A nanobody against an alphaproteobacterial helix-turn-helix protein

The surface this nanobody covered was made of helical stretches from near each end of the target chain, plus a few adjoining loop residues. It offered glutamates, an arginine and small nonpolar patches. The target was a helix-turn-helix sequence from Alphaproteobacteria, possibly one domain of a larger protein. All structures and verdicts on binding here came from computation, not measurement.

The target: MTPAEISEARRTLSLTQGQLAAVMGLRGPAAISEWESGKRSPDGRSVRLIEAYLAGYRPGDWPI

The starting nanobody: QVQLVESGGRLVQTGGSLRLSCAASGDVDSIKNDGWFRQAPGKEREFVAAILVLYGSTYYADSVAGRFTISRDNAKNTVALQMNSLKPEDTAIYYCAATARSERRGYIQYWGQGTQVTVSS

Predicted starting complex, target first:
Amino acid sequence: MTPAEISEARRTLSLTQGQLAAVMGLRGPAAISEWESGKRSPDGRSVRLIEAYLAGYRPGDWPI
Amino acid sequence: QVQLVESGGRLVQTGGSLRLSCAASGDVDSIKNDGWFRQAPGKEREFVAAILVLYGSTYYADSVAGRFTISRDNAKNTVALQMNSLKPEDTAIYYCAATARSERRGYIQYWGQGTQVTVSS
Repeated sequence: MTPAEISEARRTLSLTQGQLAAVMGLRGPAAISEWESGKRSPDGRSVRLIEAYLAGYRPGDWPI
Repeated sequence: QVQLVESGGRLVQTGGSLRLSCAASGDVDSIKNDGWFRQAPGKEREFVAAILVLYGSTYYADSVAGRFTISRDNAKNTVALQMNSLKPEDTAIYYCAATARSERRGYIQYWGQGTQVTVSS
């Protein structure tokens, strides 16, 4: 996923960077911010999980 | 634009099996993932299963895990839901869904018309 695709996915999901980080089991929004700026690339596990959320998969701690 | 058409819904007995199919047409190269949702009378639409086109990874709601299997034929752009060990609680309208992406529009979710599945006791 490109930085733009990650930002678009998060916007589509209606999540803040902090909320997306939380449902993905990340420490905080810094990882998401670095992905969206292109400073770092997400690993394959993170990409698949974001795409699963886009498909409608929801963990129990989804904020809405 | 993507069009989705479900088929295969019918009446089955508890413990039976059923296979649903969903055919995609239109801008099918834009599809990133496919899924199945269901809606029982008086309930909200709920997630059932998803498959990622690129990775083949599958995801299931807890209520169907181990009983239902989603699969995709990438050459035909068809998605199937194999439903085993059916229960009366599985009675619902089943909807095929696809999430597509375009550079201009971003992520868009498309829905089929639904197919009725009824599980008798």

Residues are numbered sequentially along each chain, not by an antibody scheme. At the start, the binder's CDR1 hydrogen-bonded through N33 to the backbone of target E51. In CDR2, L52, Y55 and Y59 together covered target V47, R48, E51, A52 and Y57, while framework F47 lay against target G56 and Y57. In CDR3, T99 hydrogen-bonded to the backbone of target L54, and R101 and Y107 faced the target's first helix.

1. The first variant, D34E+R101Y, came out ahead of the starting design in the prediction. Binder R101 had formed salt bridges with target E5 and E8, and the tyrosine rested against the same glutamates without a charge, so those bridges were apparently dispensable. Position 34 made no lasting target contact before or after, though an indirect contribution could not be excluded. Both substitutions were carried forward as the running best.

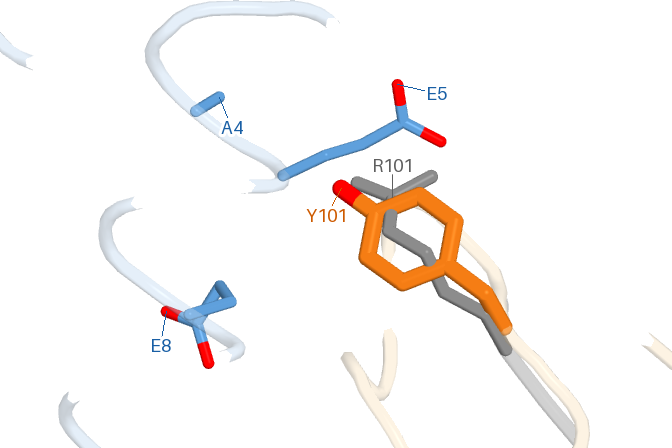
R101Y beside target A4, E5 and E8, with the old side chain gray, the new one orange and target residues blue. The close-ups each come from a single predicted structure, whose polar contacts are dashed; the text counts only contacts that most of the models share.

2. Y55N+Y59I ranked lower than the running best and was dropped. The isoleucine still met target A52 and Y57, but the short asparagine only grazed R48, where Y55 had covered both V47 and R48. Binder S57 gained a hydrogen bond to target R48, while binder N33 lost its bond to E51. Losing the ring's broad surface at 55 was a plausible cause.

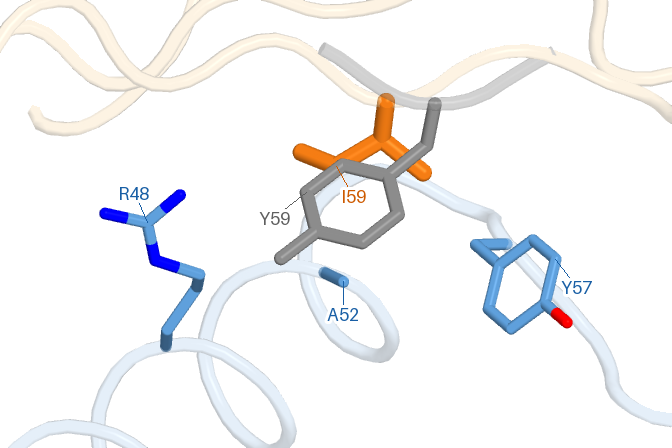
Y59I with target R48, A52 and Y57.

3. N33R+Y101T fell far behind in the prediction. It replaced the asparagine bonded to the backbone of target E51 with a long, charged side chain, and removed the ring lying against target E5 and E8. The variant could not be placed reliably on the target, so no new contacts explained the fall.

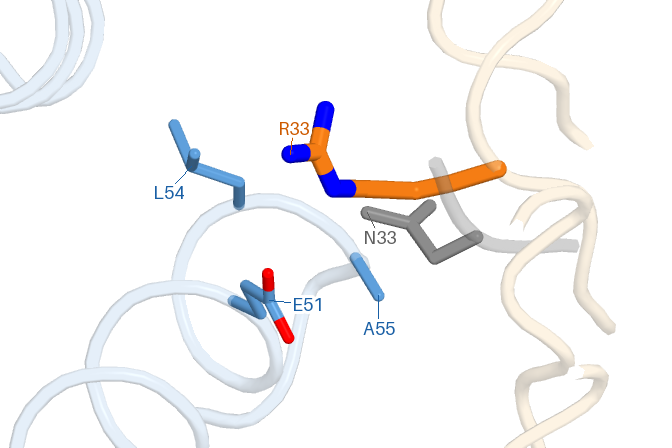
N33R with target E51, L54 and A55.

4. K32Y+Y101N ranked far lower. Binder K32 had only brushed target E5 and E51, whereas Y101 had lain against E5 and E8. Losing that ring may have mattered, as may the new bulk at 32, but the modelled complex was too uncertain to say.

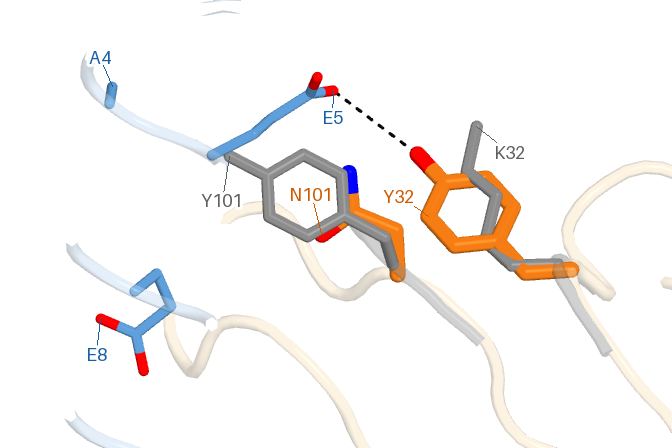
Y101N and K32Y with target A4, E5 and E8.

5. S57Q+Y59F came out about level with the running best, which stayed unchanged. Glutamine skimmed target R48 as serine had, and phenylalanine kept the contacts with target A52 and Y57. The hydroxyl of binder Y59 therefore seemed to add little.

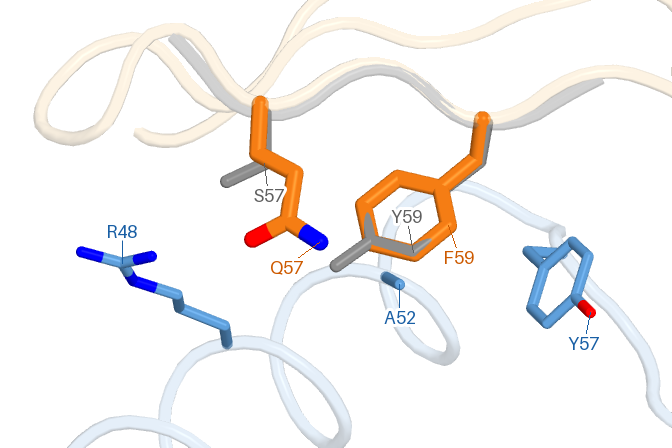
Y59F and S57Q with target R48, A52 and Y57.

6. With Y101F+Y107T, the design ranked far lower. Phenylalanine stayed against target E5 and E8. Binder Y107, however, had spanned target E8, A9, T12 and L54 and hydrogen-bonded to the backbone of E5, and threonine reached only T12. That shrunken footprint was the likelier cause, although neither substitution was tested alone.

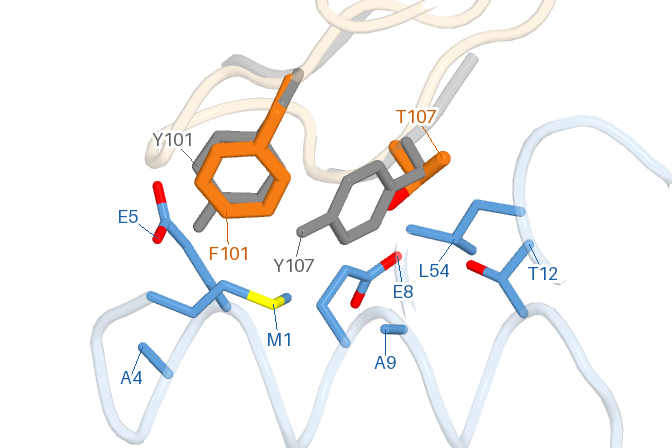
Y107T and Y101F with target M1, A4, E5, E8, A9, T12 and L54.

7. K32R+S102D left the ranking about where it was and was not kept. The arginine formed a salt bridge with target E5, which the lysine had hardly reached, while position 102 stayed clear of the target. Binder Y107 lost touch with target T12. The gain and loss may have cancelled, or both may have been minor.

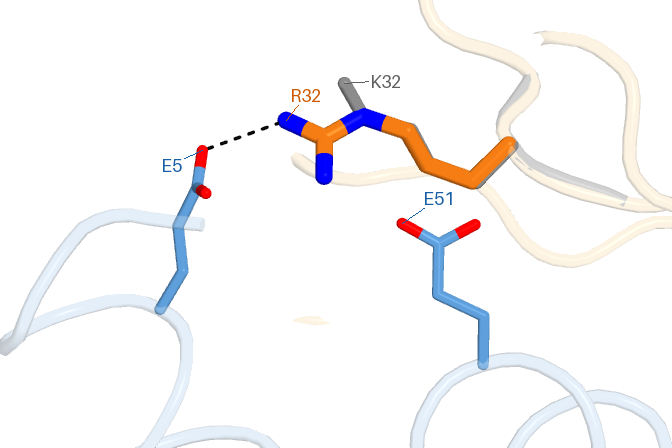
K32R with target E5 and E51.

8. L52N+S57F came out far behind in the prediction. Leucine had nestled against target R48 and E51, and asparagine hydrogen-bonded to E51 instead. Binder F57 and Y59 both engaged target R48, but binder Y55 came away from V47 and R48, and N33 lost its hydrogen bond. The new contacts apparently did not repay the disturbance around CDR2.

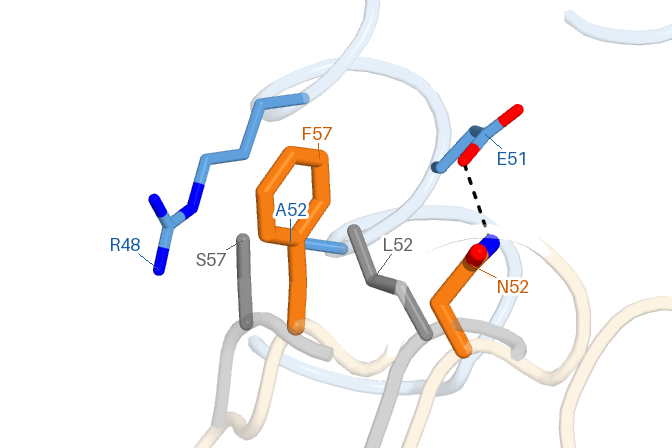
L52N and S57F with target R48, E51 and A52.

9. T99Y+Y101F ranked far below the running best. Tyrosine at 99 touched target L54 but lacked the threonine's hydrogen bond to its backbone. Binder F101 held target E5 without E8, and binder Y107 slipped off T12. Since F101 had reached both glutamates in variant 6, the bulky ring at 99 may have shifted CDR3.

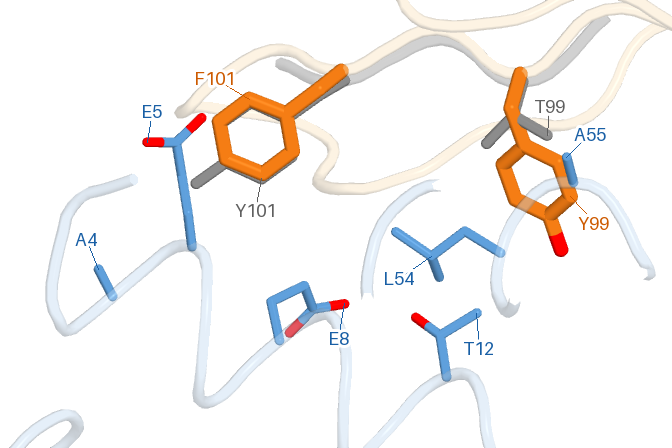
Y101F and T99Y with target A4, E5, E8, T12, L54 and A55.

10. The prediction put N33I+G106M far behind. Isoleucine sat against target E51, L54 and A55, but its side chain could not hydrogen-bond. Methionine made only glancing contact with target E8 and R11, and binder Y107 again lost T12. Branched bulk at 33 or the loss of a flexible glycine in CDR3 could have been responsible.

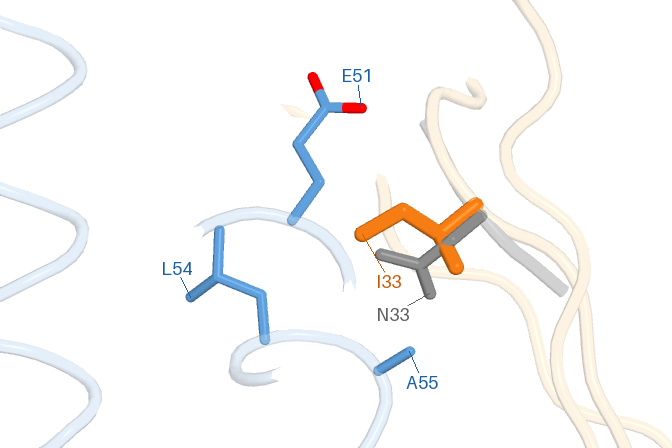
N33I with target E51, L54 and A55.

11. L52Y+Y59I ranked far lower, and no trustworthy arrangement of the complex emerged. Isoleucine at 59 had preserved the contacts with target A52 and Y57 in variant 2. Suspicion thus fell more on the tyrosine, perhaps too large for leucine's place against target R48 and E51, though both variants carrying I59 had lost ground.

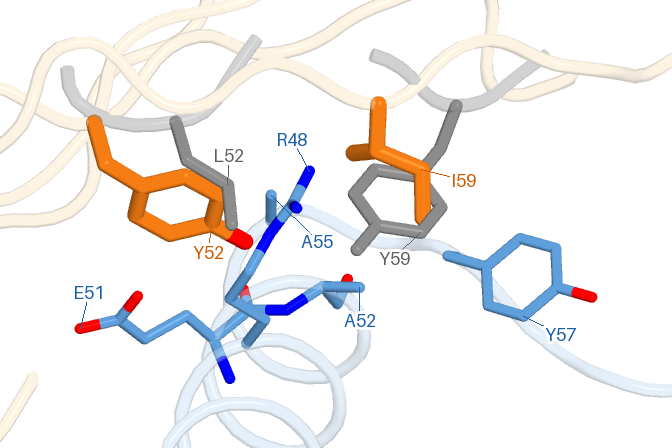
L52Y and Y59I with target R48, E51, A52, A55 and Y57.

12. Y59M+Y107T finished far behind in the prediction. It took one aromatic ring away from target A52 and Y57 and another from the patch around target A9 and L54. The new contacts could not be modelled reliably, but the result agreed with variant 6 in suggesting that threonine suited position 107 poorly.

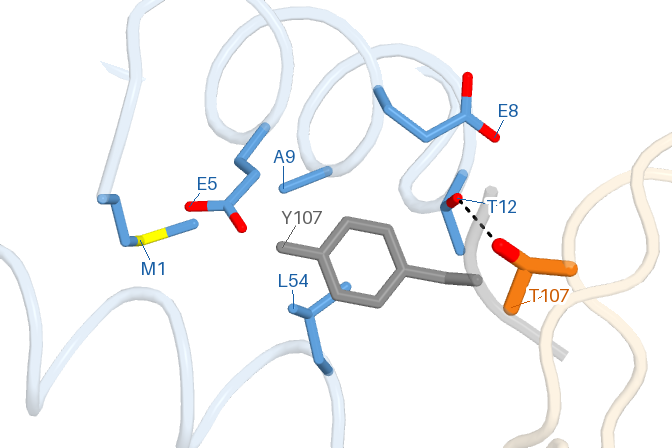
Y107T with target M1, E5, E8, A9, T12 and L54.

13. Next came L52F+Y55W, which ranked far lower. Phenylalanine kept target E51 but exchanged R48 for A52, and tryptophan kept R48 but missed V47. Over in CDR3, Y101 lost target E8 and Y107 lost target T12. The larger CDR2 side chains may have tilted the whole nanobody.

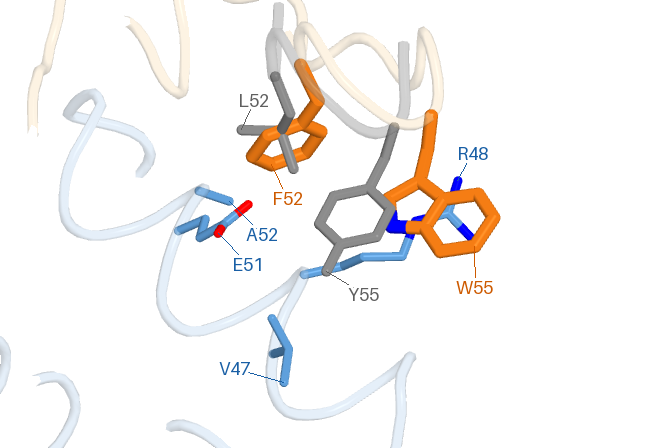
L52F and Y55W with target V47, R48, E51 and A52.

14. N33R+T99Y came out far behind in the prediction. Compact side chains that had hydrogen-bonded to the target backbone, at E51 and L54, both gave way to large ones. Each substitution had already appeared in a variant that fell sharply. Crowding was a reasonable guess, but there was no dependable structure to confirm it.

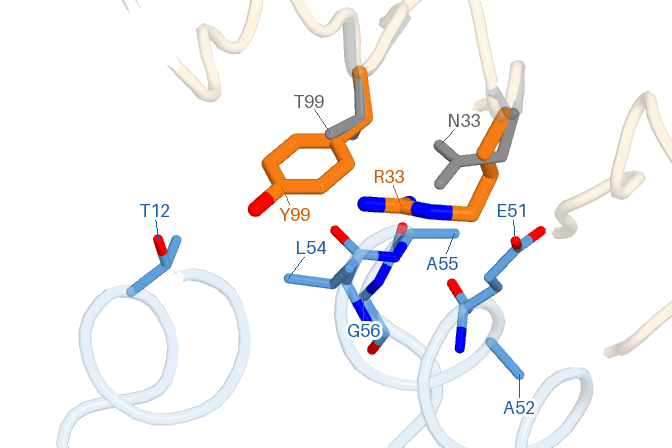
N33R and T99Y, laid onto the earlier design's pose, with target T12, E51, A52, L54, A55 and G56.

15. N33I+Y101R ranked far lower, and its position on the target was uncertain. Arginine at 101 had paired with target E5 and E8 in the starting design, so it could fit there. Its return may have undone the earlier gain, while isoleucine, as in variant 10, may have sat badly beside target E51 and A55.

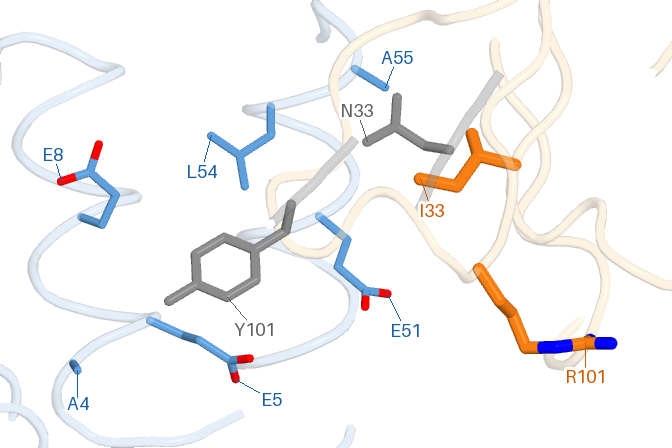
N33I and Y101R with target A4, E5, E8, E51, L54 and A55.

16. N33A+S57D came out ahead in the prediction and became the running best. Aspartate turned a marginal contact with target R48 into a salt bridge. Alanine gave up the hydrogen bond to target E51 and merely brushed A55, while binder T99 settled against target L54. That bond was evidently not essential, so the earlier trouble at 33 looked more like a matter of size. The gain could have come from the charge pair, the extra room or both.

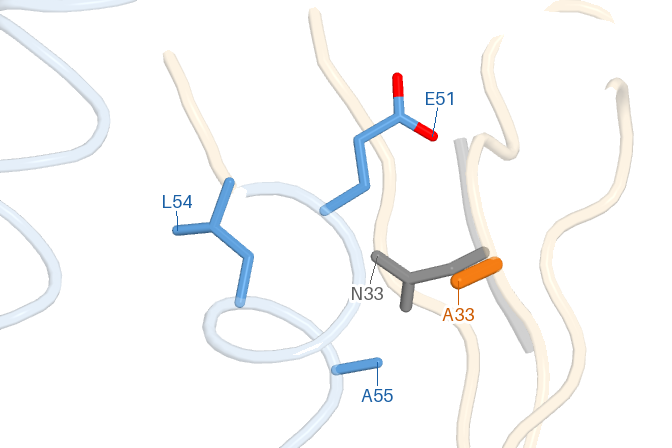
N33A with target E51, L54 and A55.

17. D57G+Y107V ranked about level with the new running best and was not adopted. Glycine lost the salt bridge to target R48, and binder Y55 lost V47. Valine, however, held target E8, T12 and L54, giving up only A9, and binder Y101 gained contact with target M1 and a hydrogen bond to E51, which may have compensated. Valine is about the size of threonine, so nonpolar character seemed to count at 107, though the backgrounds differed.

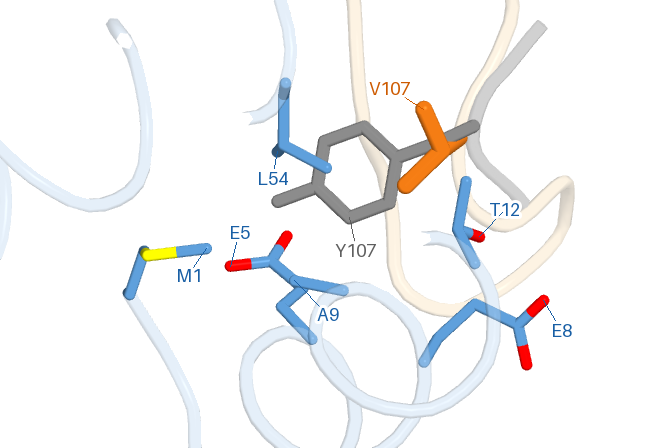
Y107V with target M1, E5, E8, A9, T12 and L54.

18. K32R+Y107W ranked higher, and both substitutions were kept. Arginine again formed a salt bridge with target E5. Tryptophan retained target E8, A9 and L54, traded T12 for M1 and hydrogen-bonded to the backbone of E5, while binder Y101 gained a hydrogen bond to E8. Because variant 7 had carried K32R without a gain, the broad indole ring was the likelier contributor, though it was never tested alone.

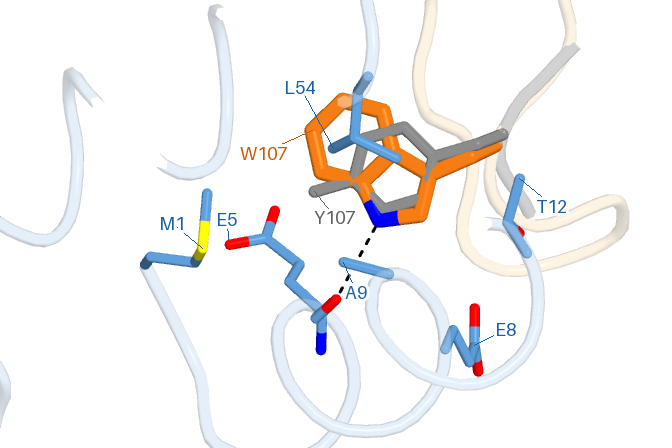
Y107W with target M1, E5, E8, A9, T12 and L54.

That last variant was the best overall, carrying K32R+N33A+D34E+S57D+R101Y+Y107W. It ranked far higher than the starting design, and its interface was predicted with confidence.

The final nanobody: QVQLVESGGRLVQTGGSLRLSCAASGDVDSIRAEGWFRQAPGKEREFVAAILVLYGDTYYADSVAGRFTISRDNAKNTVALQMNSLKPEDTAIYYCAATAYSERRGWIQYWGQGTQVTVSS

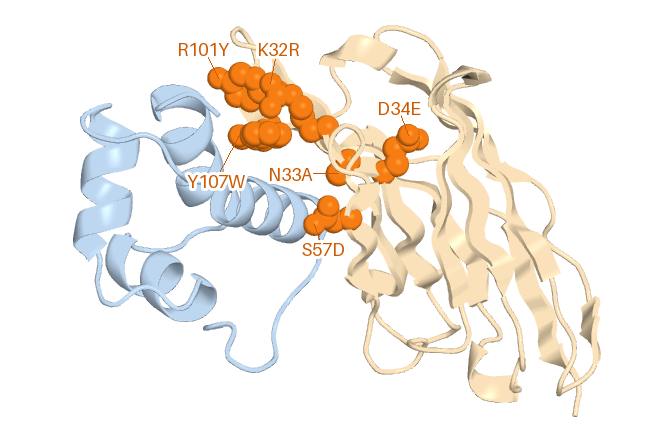
The whole final complex, with the target pale blue, the binder pale orange and side chains that differ from the start as orange spheres.

So what did this target want from a binder? Along its first helix, the predictions favored aromatic side chains in CDR3: tyrosine at 101 against target E5 and E8, and tryptophan at 107 reaching across to target L54. They also favored designs with complementary charges, binder R32 opposite target E5 and binder D57 opposite target R48, though neither bridge was shown to help alone. The target's stretch from V47 to Y57 was best covered by binder F47, L52, Y55 and either tyrosine or phenylalanine at 59, with small residues at 33 and 99.

The predictions went against variants with bulky residues at 33 or 99, an asparagine or an aromatic ring at 52, asparagine or tryptophan at 55, or small polar residues at 101 or 107. Because substitutions always came in pairs, each of these preferences remained an inference.